A tyrosine on a strand of the target, a DUF3846 domain-containing protein from unclassified Caudoviricetes, is touched by all three binding loops of the starting nanobody. Around it lie hydrophobic side chains, accessible backbone and several acidic residues.

Target sequence: MTAQAKLLVVQPDGTAEVSTMNTDLATLKGIVGGFLEGLYAGDETFLLFNEEGKLKSLEPNHAADLVAADLVARNLGMKIAPWDVLAGPVIFCSVDEEGETRDVPGIALYAAAQLGLNLIEK

Starting nanobody: QVQLVESGGGLVQAGGSLRLSCAASGRTSSIFFMGWFRQAPGKEREFVAAILLKKAKPYYADSVKGRFTISRDNAKNTVYLQMNSLKPEDTAVYYCAASLSPRFSRGEGGWDYWGQGTQVTVSS

Backbone model:
């Protein structure tokens, strides 16, 4: 049984889409173009992206970086991001107590919008 | 600055269970993730499970999902790996690892501290 969740997907070109989709591993891997790696951005927000994005020369995702940096600064007090750069498509979501991907938190959507991303509902 | 000590390894029959423990000491408040890797003879060290300590959010390798459960006791700075339905291919040295980064990685290069390892042997 495949669960669905409302996810924010930010592309390297800055395209930001919010839509409800299946959260099975194959779907998520299809979005990022490979095996998933995660980043905890504080509170309930998680980011999923391609584990090998830099090795595969995927395009830097500066829009996702800005949102992630803002979230870790406000939620975790981290002034300097402990990652280099996110590459390729990035999924913003949450993770439940069983490790399953769930709805993107409102704070992540708010941060993205406040930082100037045009969130397109699908 | 962080020390990790594993325990609970041993010899067990196929189908059996074991529970591994990893106690962290030192500057444990800086840890975001604790997890387990394993290495079978002649193979590279591979990811098994991890947990985000602050929220108790677990992550599993596909090969162990449904059979292994990672959990934590923050009061004791300890994580546990409950291994059920063990198979001979689970035989390996299991290493506890800790990461000071909010970035979760399946690769061993993303982890800052490691334990000495504990042997798990699953006989047929």
């Amino acid at each position: 049984m495949t669960a669905q969740a409302k996810l924010l997907v930010v592309q390297p070109d800055g395209t930001a889409e919010v839509s409800t989709m299946n959260t099975d591993l194959a779907t998520l891997k299809g979005i990022v173009g490979g095996f998933l790696e995660g980043l905890y951005a504080g509170d309930e927000t998680f980011l999923l992206f391609n584990e090998e994005g830099k090795l595969k020369s995927l395009e830097p995702n500066h829009a996702a970086d800005l949102v992630a940096a803002d979230l870790v600064a406000r939620n975790l007090g981290m002034k300097i991001a402990p990652w280099d750069v996110l590459a390729g498509p990035v999924i913003f979501c949450s993770v439940d107590e069983e490790g399953e991907t769930r709805d993107v938190p409102g704070i992540a959507l708010y941060a993205a919008a406040q930082l100037g991303l045009n969130l397109i509902e699908k | 600055q962080v020390q990790l000590v594993e325990s609970g390894g041993g010899l067990v029959q196929a189908g059996g269970s074991l529970r591994l423990s990893c106690a962290a000491s030192g500057r444990t408040s800086s840890i975001f993730f604790m997890g387990w890797f394993r290495q079978a003879p002649g193979k590279e060290r591979e990811f098994v499970a991890a947990i985000l300590l602050k929220k108790a959010k677990p992550y599993y390798a596909d090969s162990v999902k449904g059979r292994f459960t990672i959990s934590r006791d923050n009061a004791k700075n300890t994580v546990y790996l409950q291994m059920n339905s063990l198979k001979p291919e689970d035989t390996a040295v299991y290493y506890c690892a800790a990461s000071l980064s909010p970035r979760f990685s399946r690769g061993e290069g993303g982890w800052d501290y490691w334990g000495q390892g504990t042997q798990v042997t699953v006989s047929s």

Residues are numbered sequentially along each chain, not by an antibody scheme. All structures and effects on binding are a prediction model's presumably reasonable guesses, and none has been measured. Every replacement is made in the binder, starting from the best design so far, called the baseline.

## Mutant 1

Phe32 to Ile, Leu52 to Tyr and Ser105 to Tyr are made together. Phe32 rests on target Tyr40, Leu76 and Met78, Leu52 meets target Tyr40 and Phe46, and Ser105 grazes target Glu37. The combination is computed to be unfavorable. No reliable binding position emerges, so the cause cannot be traced.

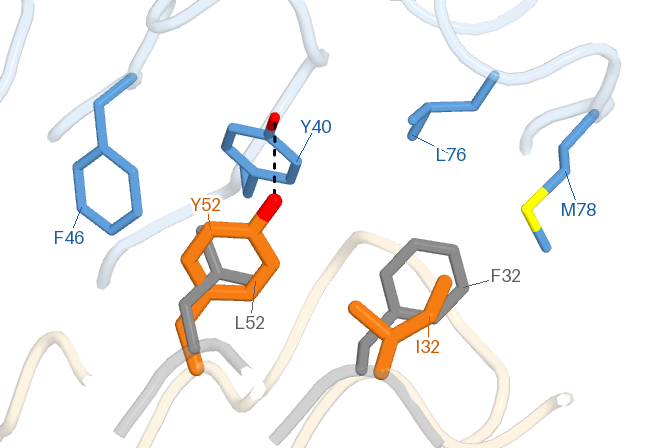
Leu52 to Tyr and Phe32 to Ile, with old side chains gray, new ones orange, and target Tyr40, Phe46, Leu76 and Met78 blue. Throughout, dashed lines are the polar contacts of just the one model drawn; only those that persist from model to model count as bonds in the text.

## Mutant 2

Phe104 to Tyr and Ser105 to Asp alter the third loop, CDR3. Phe104 lies against target Gly38 and hydrogen-bonds to it, backbone to backbone, while Ser105 skims target Glu37. The pair is expected to hurt. The mutant's placement is uncertain, though an aspartate might be repelled by that glutamate.

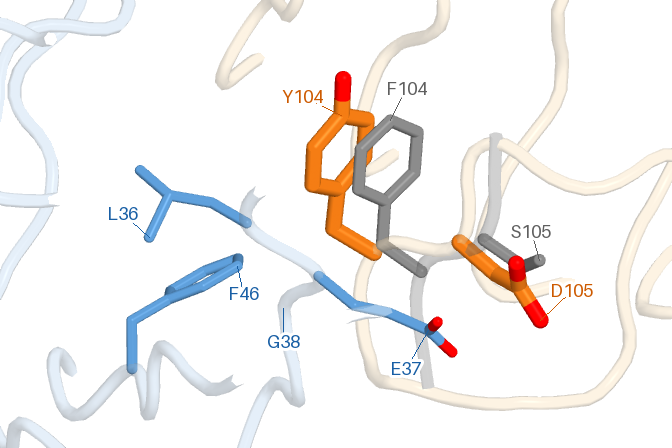
Phe104 to Tyr and Ser105 to Asp, overlaid on the baseline pose near target Glu37 and Gly38.

## Mutant 3

Arg103 to Ile accompanies Arg106 to Lys in CDR3. Arg103 forms a salt bridge with target Glu37 and touches Phe49, whereas Arg106 only brushes target Leu36 and Glu51. A weaker binder is expected. Without a dependable structure, neither replacement can be singled out.

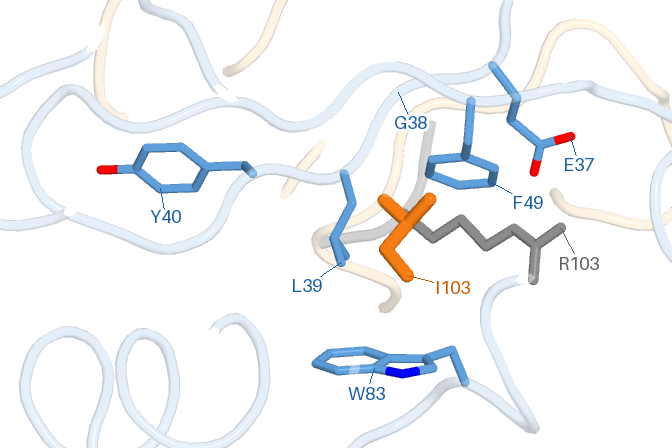
Arg103 to Ile, overlaid on the baseline pose near target Glu37 and Phe49.

## Mutant 4

Phe104 to Met changes the residue paired with target Gly38, and Arg106 to Tyr changes the one lying loosely by target Leu36 and Glu51. The result is computed to be highly favorable and becomes the baseline.

Met104 keeps the backbone bond. Tyr106 settles against target Leu25, Leu36 and Leu48 and adds a backbone hydrogen bond with Leu36. Elsewhere, binder Phe33 meets target Tyr40 and binder Lys55 bonds to the backbone of target Asp43, while some packing on target Phe46 and Phe49 is lost. An aromatic ring probably suits the leucine patch better than a charged group, though methionine may share the credit.

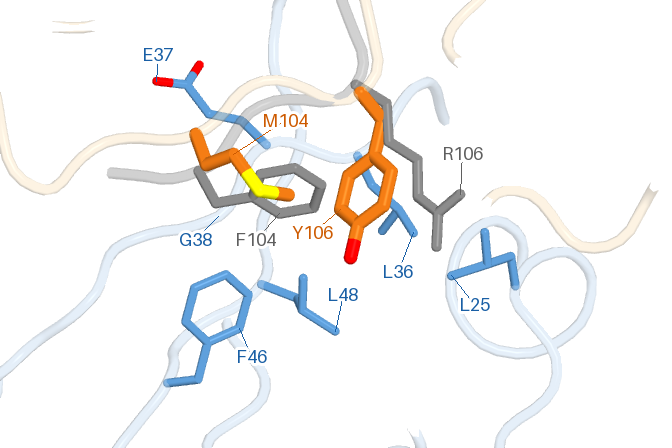
Arg106 to Tyr and Phe104 to Met near target Leu25, Leu36, Gly38 and Leu48, with the old binder overlaid on the new pose.

## Mutant 5

Phe33 to Leu in CDR1 and Leu52 to Val in CDR2 change residues touching target Tyr40, while Tyr106 to Gln changes the one on the leucine patch. This mutant is expected to be a much weaker binder. It cannot be placed reliably. Polar glutamine may cover the leucines poorly, but its effect is not isolated.

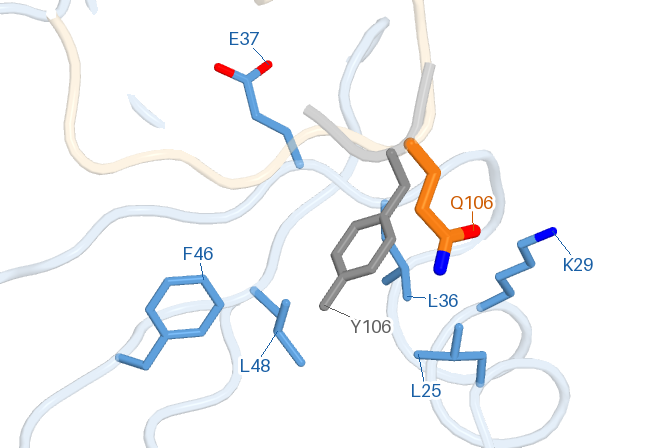
Tyr106 to Gln, overlaid on the baseline pose near target Leu25, Leu36 and Leu48.

## Mutant 6

Arg103 to Leu is made alone. The arginine now pairs with target Glu37 and leans on Trp83. The replacement is expected to hurt greatly, and no convincing complex is modelled. This particular baseline may depend on the salt bridge to position CDR3.

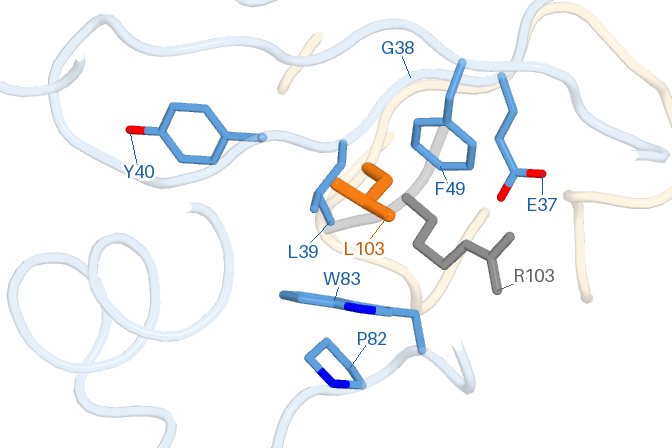
Arg103 to Leu, overlaid on the baseline pose near target Glu37 and Trp83.

## Mutant 7

Pro102 to Val alters a CDR3 residue nestled among target Leu39, Tyr40, Leu76, Met78 and Pro82, with a backbone hydrogen bond to Tyr40. The replacement is computed to be about neutral, and proline stays. Valine loses target Leu76 and Pro82 but keeps the other contacts and the bond, which apparently suffice.

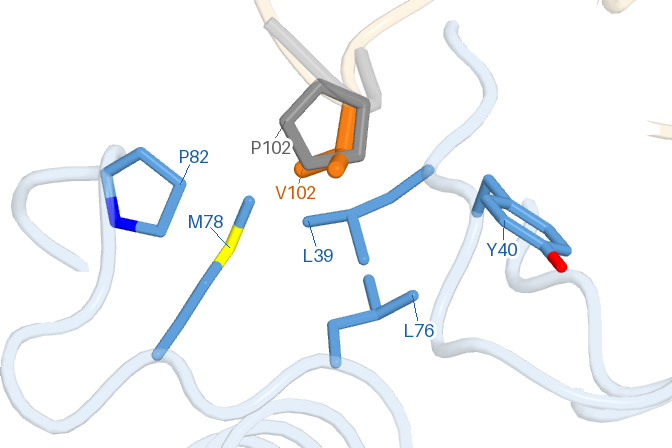
Pro102 to Val among target Leu39, Tyr40, Leu76, Met78 and Pro82.

## Mutant 8

Tyr106 to Val replaces the residue that covers target Leu25, Leu36 and Leu48 and bonds to the Leu36 backbone. It is computed to be strongly unfavorable. Valine makes none of these contacts and touches target Glu51 instead, while binder Lys65 loses its salt bridge with target Glu100. Hydrophobic character alone seems insufficient, perhaps because valine is too short to span the patch.

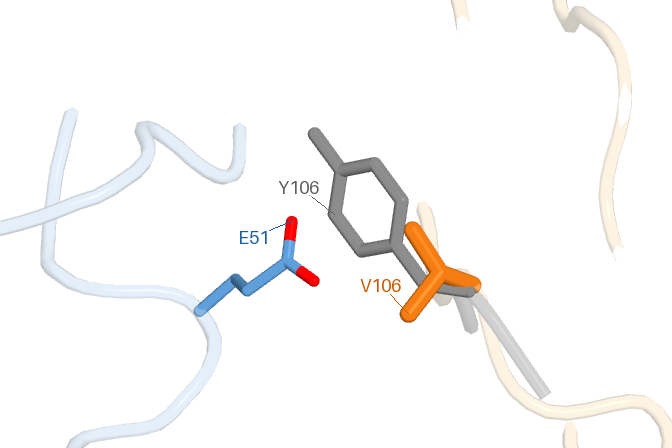
Tyr106 to Val beside target Glu51, with the old binder overlaid on the new pose.

## Mutant 9

Lys57 to Ile in CDR2 is combined with Tyr106 to Arg. Lys57 forms a salt bridge with target Glu44 and bonds to the Val95 backbone, and Tyr106 covers the leucines. The mutant is expected to be a weaker binder. The nanobody shifts, with Ile57 against target Phe46 and Val95 and Arg106 scarcely reaching target Glu51. The new packing probably fails to repay the losses at the two positions.

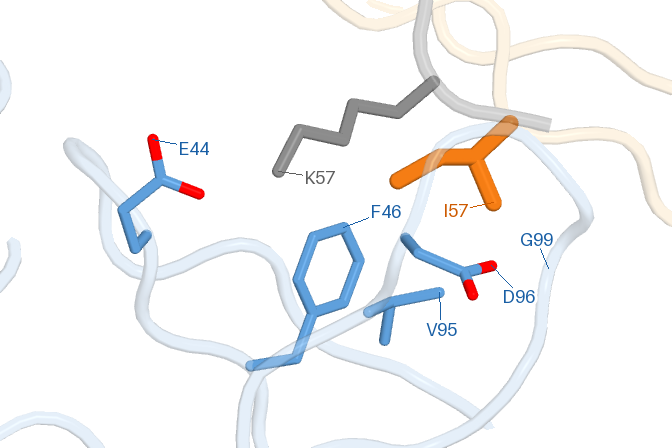
Lys57 to Ile near target Glu44, Phe46 and Val95.

## Mutant 10

Lys57 to Arg exchanges one basic residue for another beside target Glu44 and Val95. This is expected to help, and it enters the baseline. Arginine retains the salt bridge and the hydrogen bond while adding contact with target Asp96 and Glu97. Its longer reach and broad charged tip likely suit this acidic stretch.

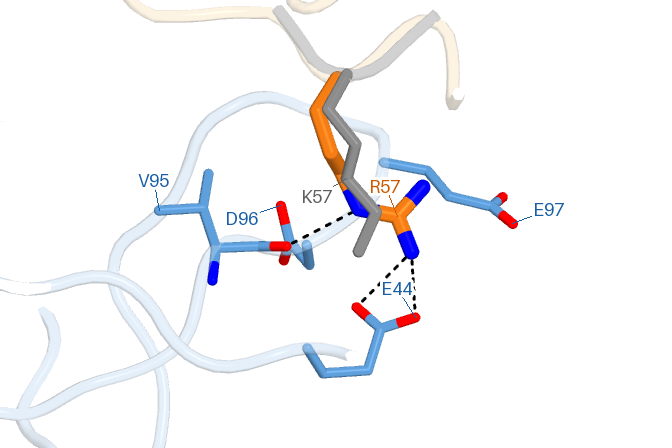
Lys57 to Arg near target Glu44, Val95, Asp96 and Glu97.

## Mutant 11

Arg103 to Leu is now made with binder Arg57 present. Arg103 still pairs with target Glu37 and touches Trp83. A much weaker binder is again expected, with no trustworthy placement. The added CDR2 contacts apparently do not compensate for the replacement.

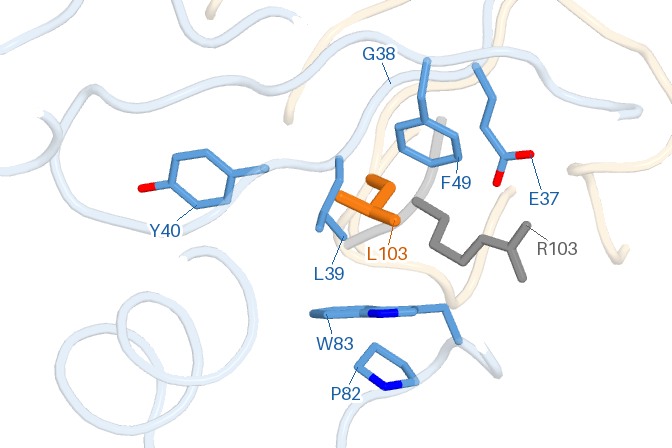
Arg103 to Leu, overlaid on the baseline pose near target Glu37, Leu39 and Trp83.

## Mutant 12

Pro58 to Gln comes with Ser105 to Lys. Pro58, in CDR2, lies along target Glu97, Glu98 and Gly99, and Ser105 now hydrogen-bonds to target Glu51. Together they are computed to be very unfavorable. The complex is uncertain, but losing proline's rigidity or serine's short polar contact could outweigh any attraction from the added positive charge.

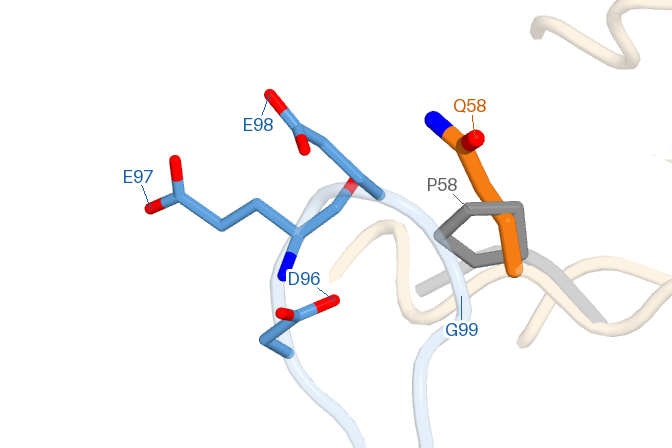
Pro58 to Gln, overlaid on the baseline pose near target Glu97, Glu98 and Gly99.

## Mutant 13

Arg57 to Asn changes the residue engaging target Glu44, Val95, Asp96 and Glu97. It is expected to hurt severely. Asparagine keeps only the bond to the target Val95 backbone, and binder Lys55 and Gly107 lose hydrogen bonds to target Asp43 and Glu51, respectively. A short neutral side chain probably cannot engage both acidic loops.

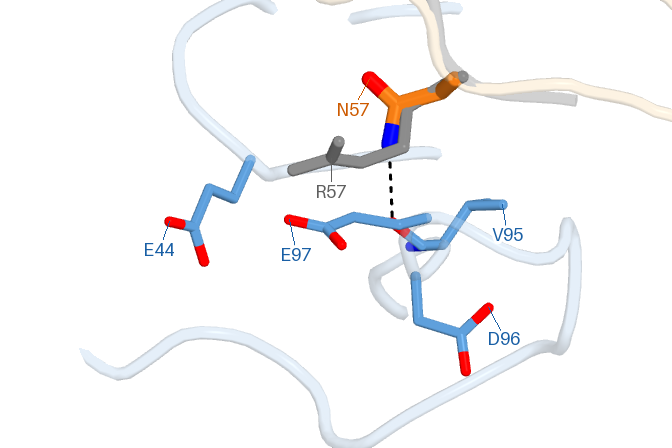
Arg57 to Asn near target Glu44, Val95, Asp96 and Glu97.

## Mutant 14

Met104 to Arg alters a residue that bonds to the backbone of target Gly38 and now also rests on Phe46. The computed effect is strongly unfavorable. No reliable contacts can be assigned, but a charge is plausibly hard to accommodate against this nonpolar surface.

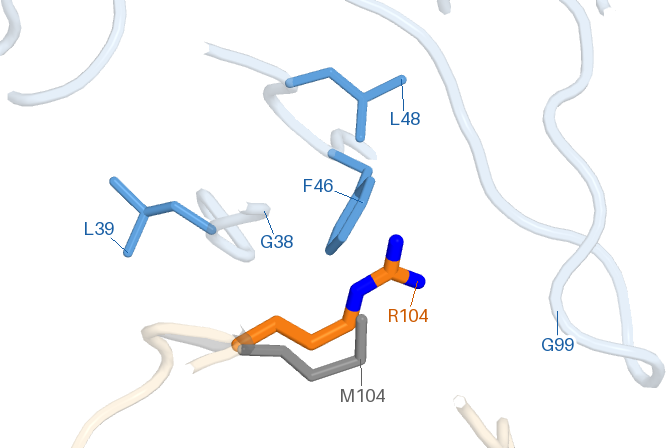
Met104 to Arg near target Gly38, Phe46 and Leu48.

## Mutant 15

Met104 to His, Ser105 to Trp and Gly109 to Arg all fall in CDR3. Met104 contacts target Gly38 and Phe46, Ser105 bonds to target Glu51, and Gly109 has no steady partner. Far weaker binding is expected, and the binding position is unresolved. Histidine's polarity or tryptophan's bulk may interfere, although the three effects cannot be separated.

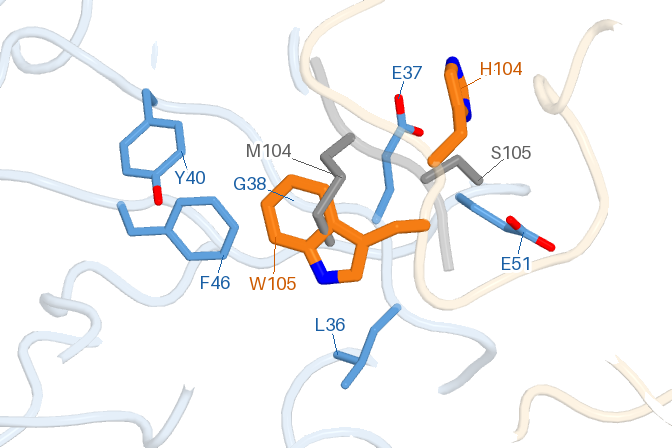
Met104 to His and Ser105 to Trp near target Gly38, Phe46 and Glu51.

## Mutant 16

Tyr59 to Ser in CDR2 joins Pro102 to Ile and Tyr106 to Asn. Tyr59 lies on target Phe46 and Val95, Pro102 sits in the cluster around target Tyr40, and Tyr106 covers the leucines and target Glu37. The set is computed to be highly unfavorable.

The nanobody shifts. Ile102 keeps the backbone bond and meets target Leu39, Val72 and Ile80, but Ser59 has no stable contact and Asn106 only grazes target Glu51. Losing both aromatic rings is a likely cause.

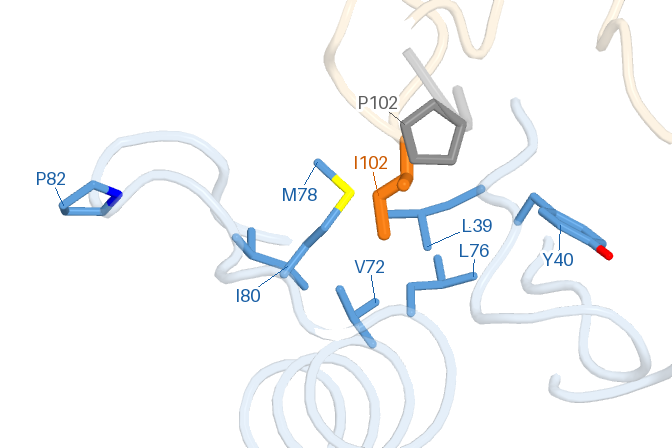
Pro102 to Ile near target Leu39, Tyr40, Val72 and Ile80.

## Mutant 17

Glu108 to Gly removes a CDR3 side chain with no consistent target contact. The mutant is expected to be a stronger binder and becomes the baseline. Gly108 merely brushes target Glu51, so contacts do not explain the gain. Less repulsion from the acidic surface or greater loop freedom might.

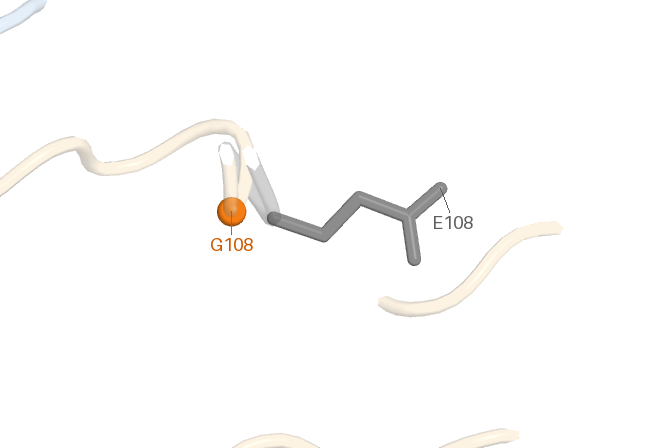
Glu108 to Gly, with no target residue close enough to be drawn.

## Mutant 18

Ser29 to Asp, Leu52 to Val and Arg103 to Leu span all three loops. Ser29 has no steady contact, Leu52 touches target Tyr40, and Arg103 engages target Glu37 and Trp83. The combination is computed to be favorable and is kept.

Asp29 remains without a steady partner, Val52 still touches target Tyr40, and Leu103 lies against target Leu39 and Trp83. Binder Arg57 gains a bond to the backbone of target Asp43, while binder Lys65 loses its salt bridge with target Glu100. Since Leu103 alone is predicted to hurt greatly in earlier baselines, its acceptance here probably depends on Gly108, the accompanying replacements, or both.

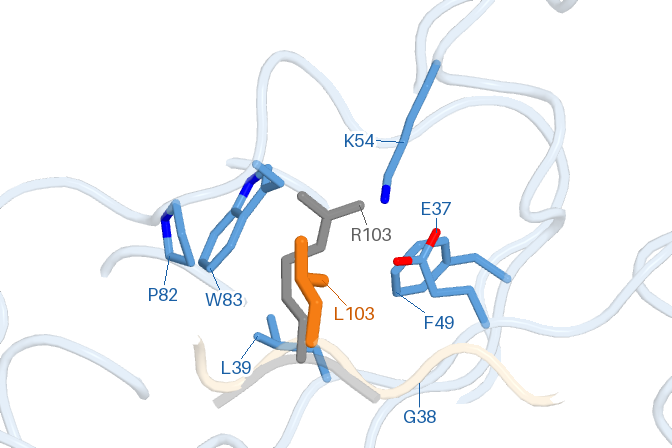
Arg103 to Leu near target Glu37, Leu39 and Trp83.

## The resulting design

Mutant 18 is the best design overall and is expected to be a much stronger binder than the start. It carries Asp29, Val52, Arg57, Leu103, Met104, Tyr106 and Gly108.

Final nanobody: QVQLVESGGGLVQAGGSLRLSCAASGRTDSIFFMGWFRQAPGKEREFVAAIVLKKARPYYADSVKGRFTISRDNAKNTVYLQMNSLKPEDTAVYYCAASLSPLMSYGGGGWDYWGQGTQVTVSS

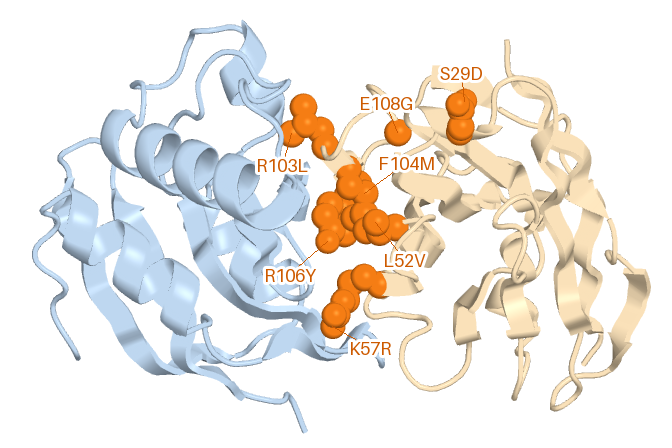
The whole final complex, with the target pale blue, the binder pale orange and side chains that differ from the start as orange spheres.

The predictions favor a CDR3 that runs along the target strand, with binder positions 102, 104 and 106 bonding backbone to backbone with target Tyr40, Gly38 and Leu36. Proline or valine serves at 102, uncharged methionine suits 104, and tyrosine at 106 covers the leucine patch. Binder Ser105 supplies a small polar partner for target Glu51, though it is never changed alone. Position 103 depends on context, taking arginine toward target Glu37 or, only in the final setting, leucine against Leu39 and Trp83.

Outside CDR3, the predictions favor a long basic residue at binder position 57, preferably arginine, between the target's acidic loops. Binder Pro58 and Tyr59 extend that contact, while Phe32, Phe33 and Val52 gather around target Tyr40. The predictions disfavor valine at binder position 106, arginine at 104, asparagine at 57 and glutamate at 108, and every combination that removes Tyr106 also fares worse.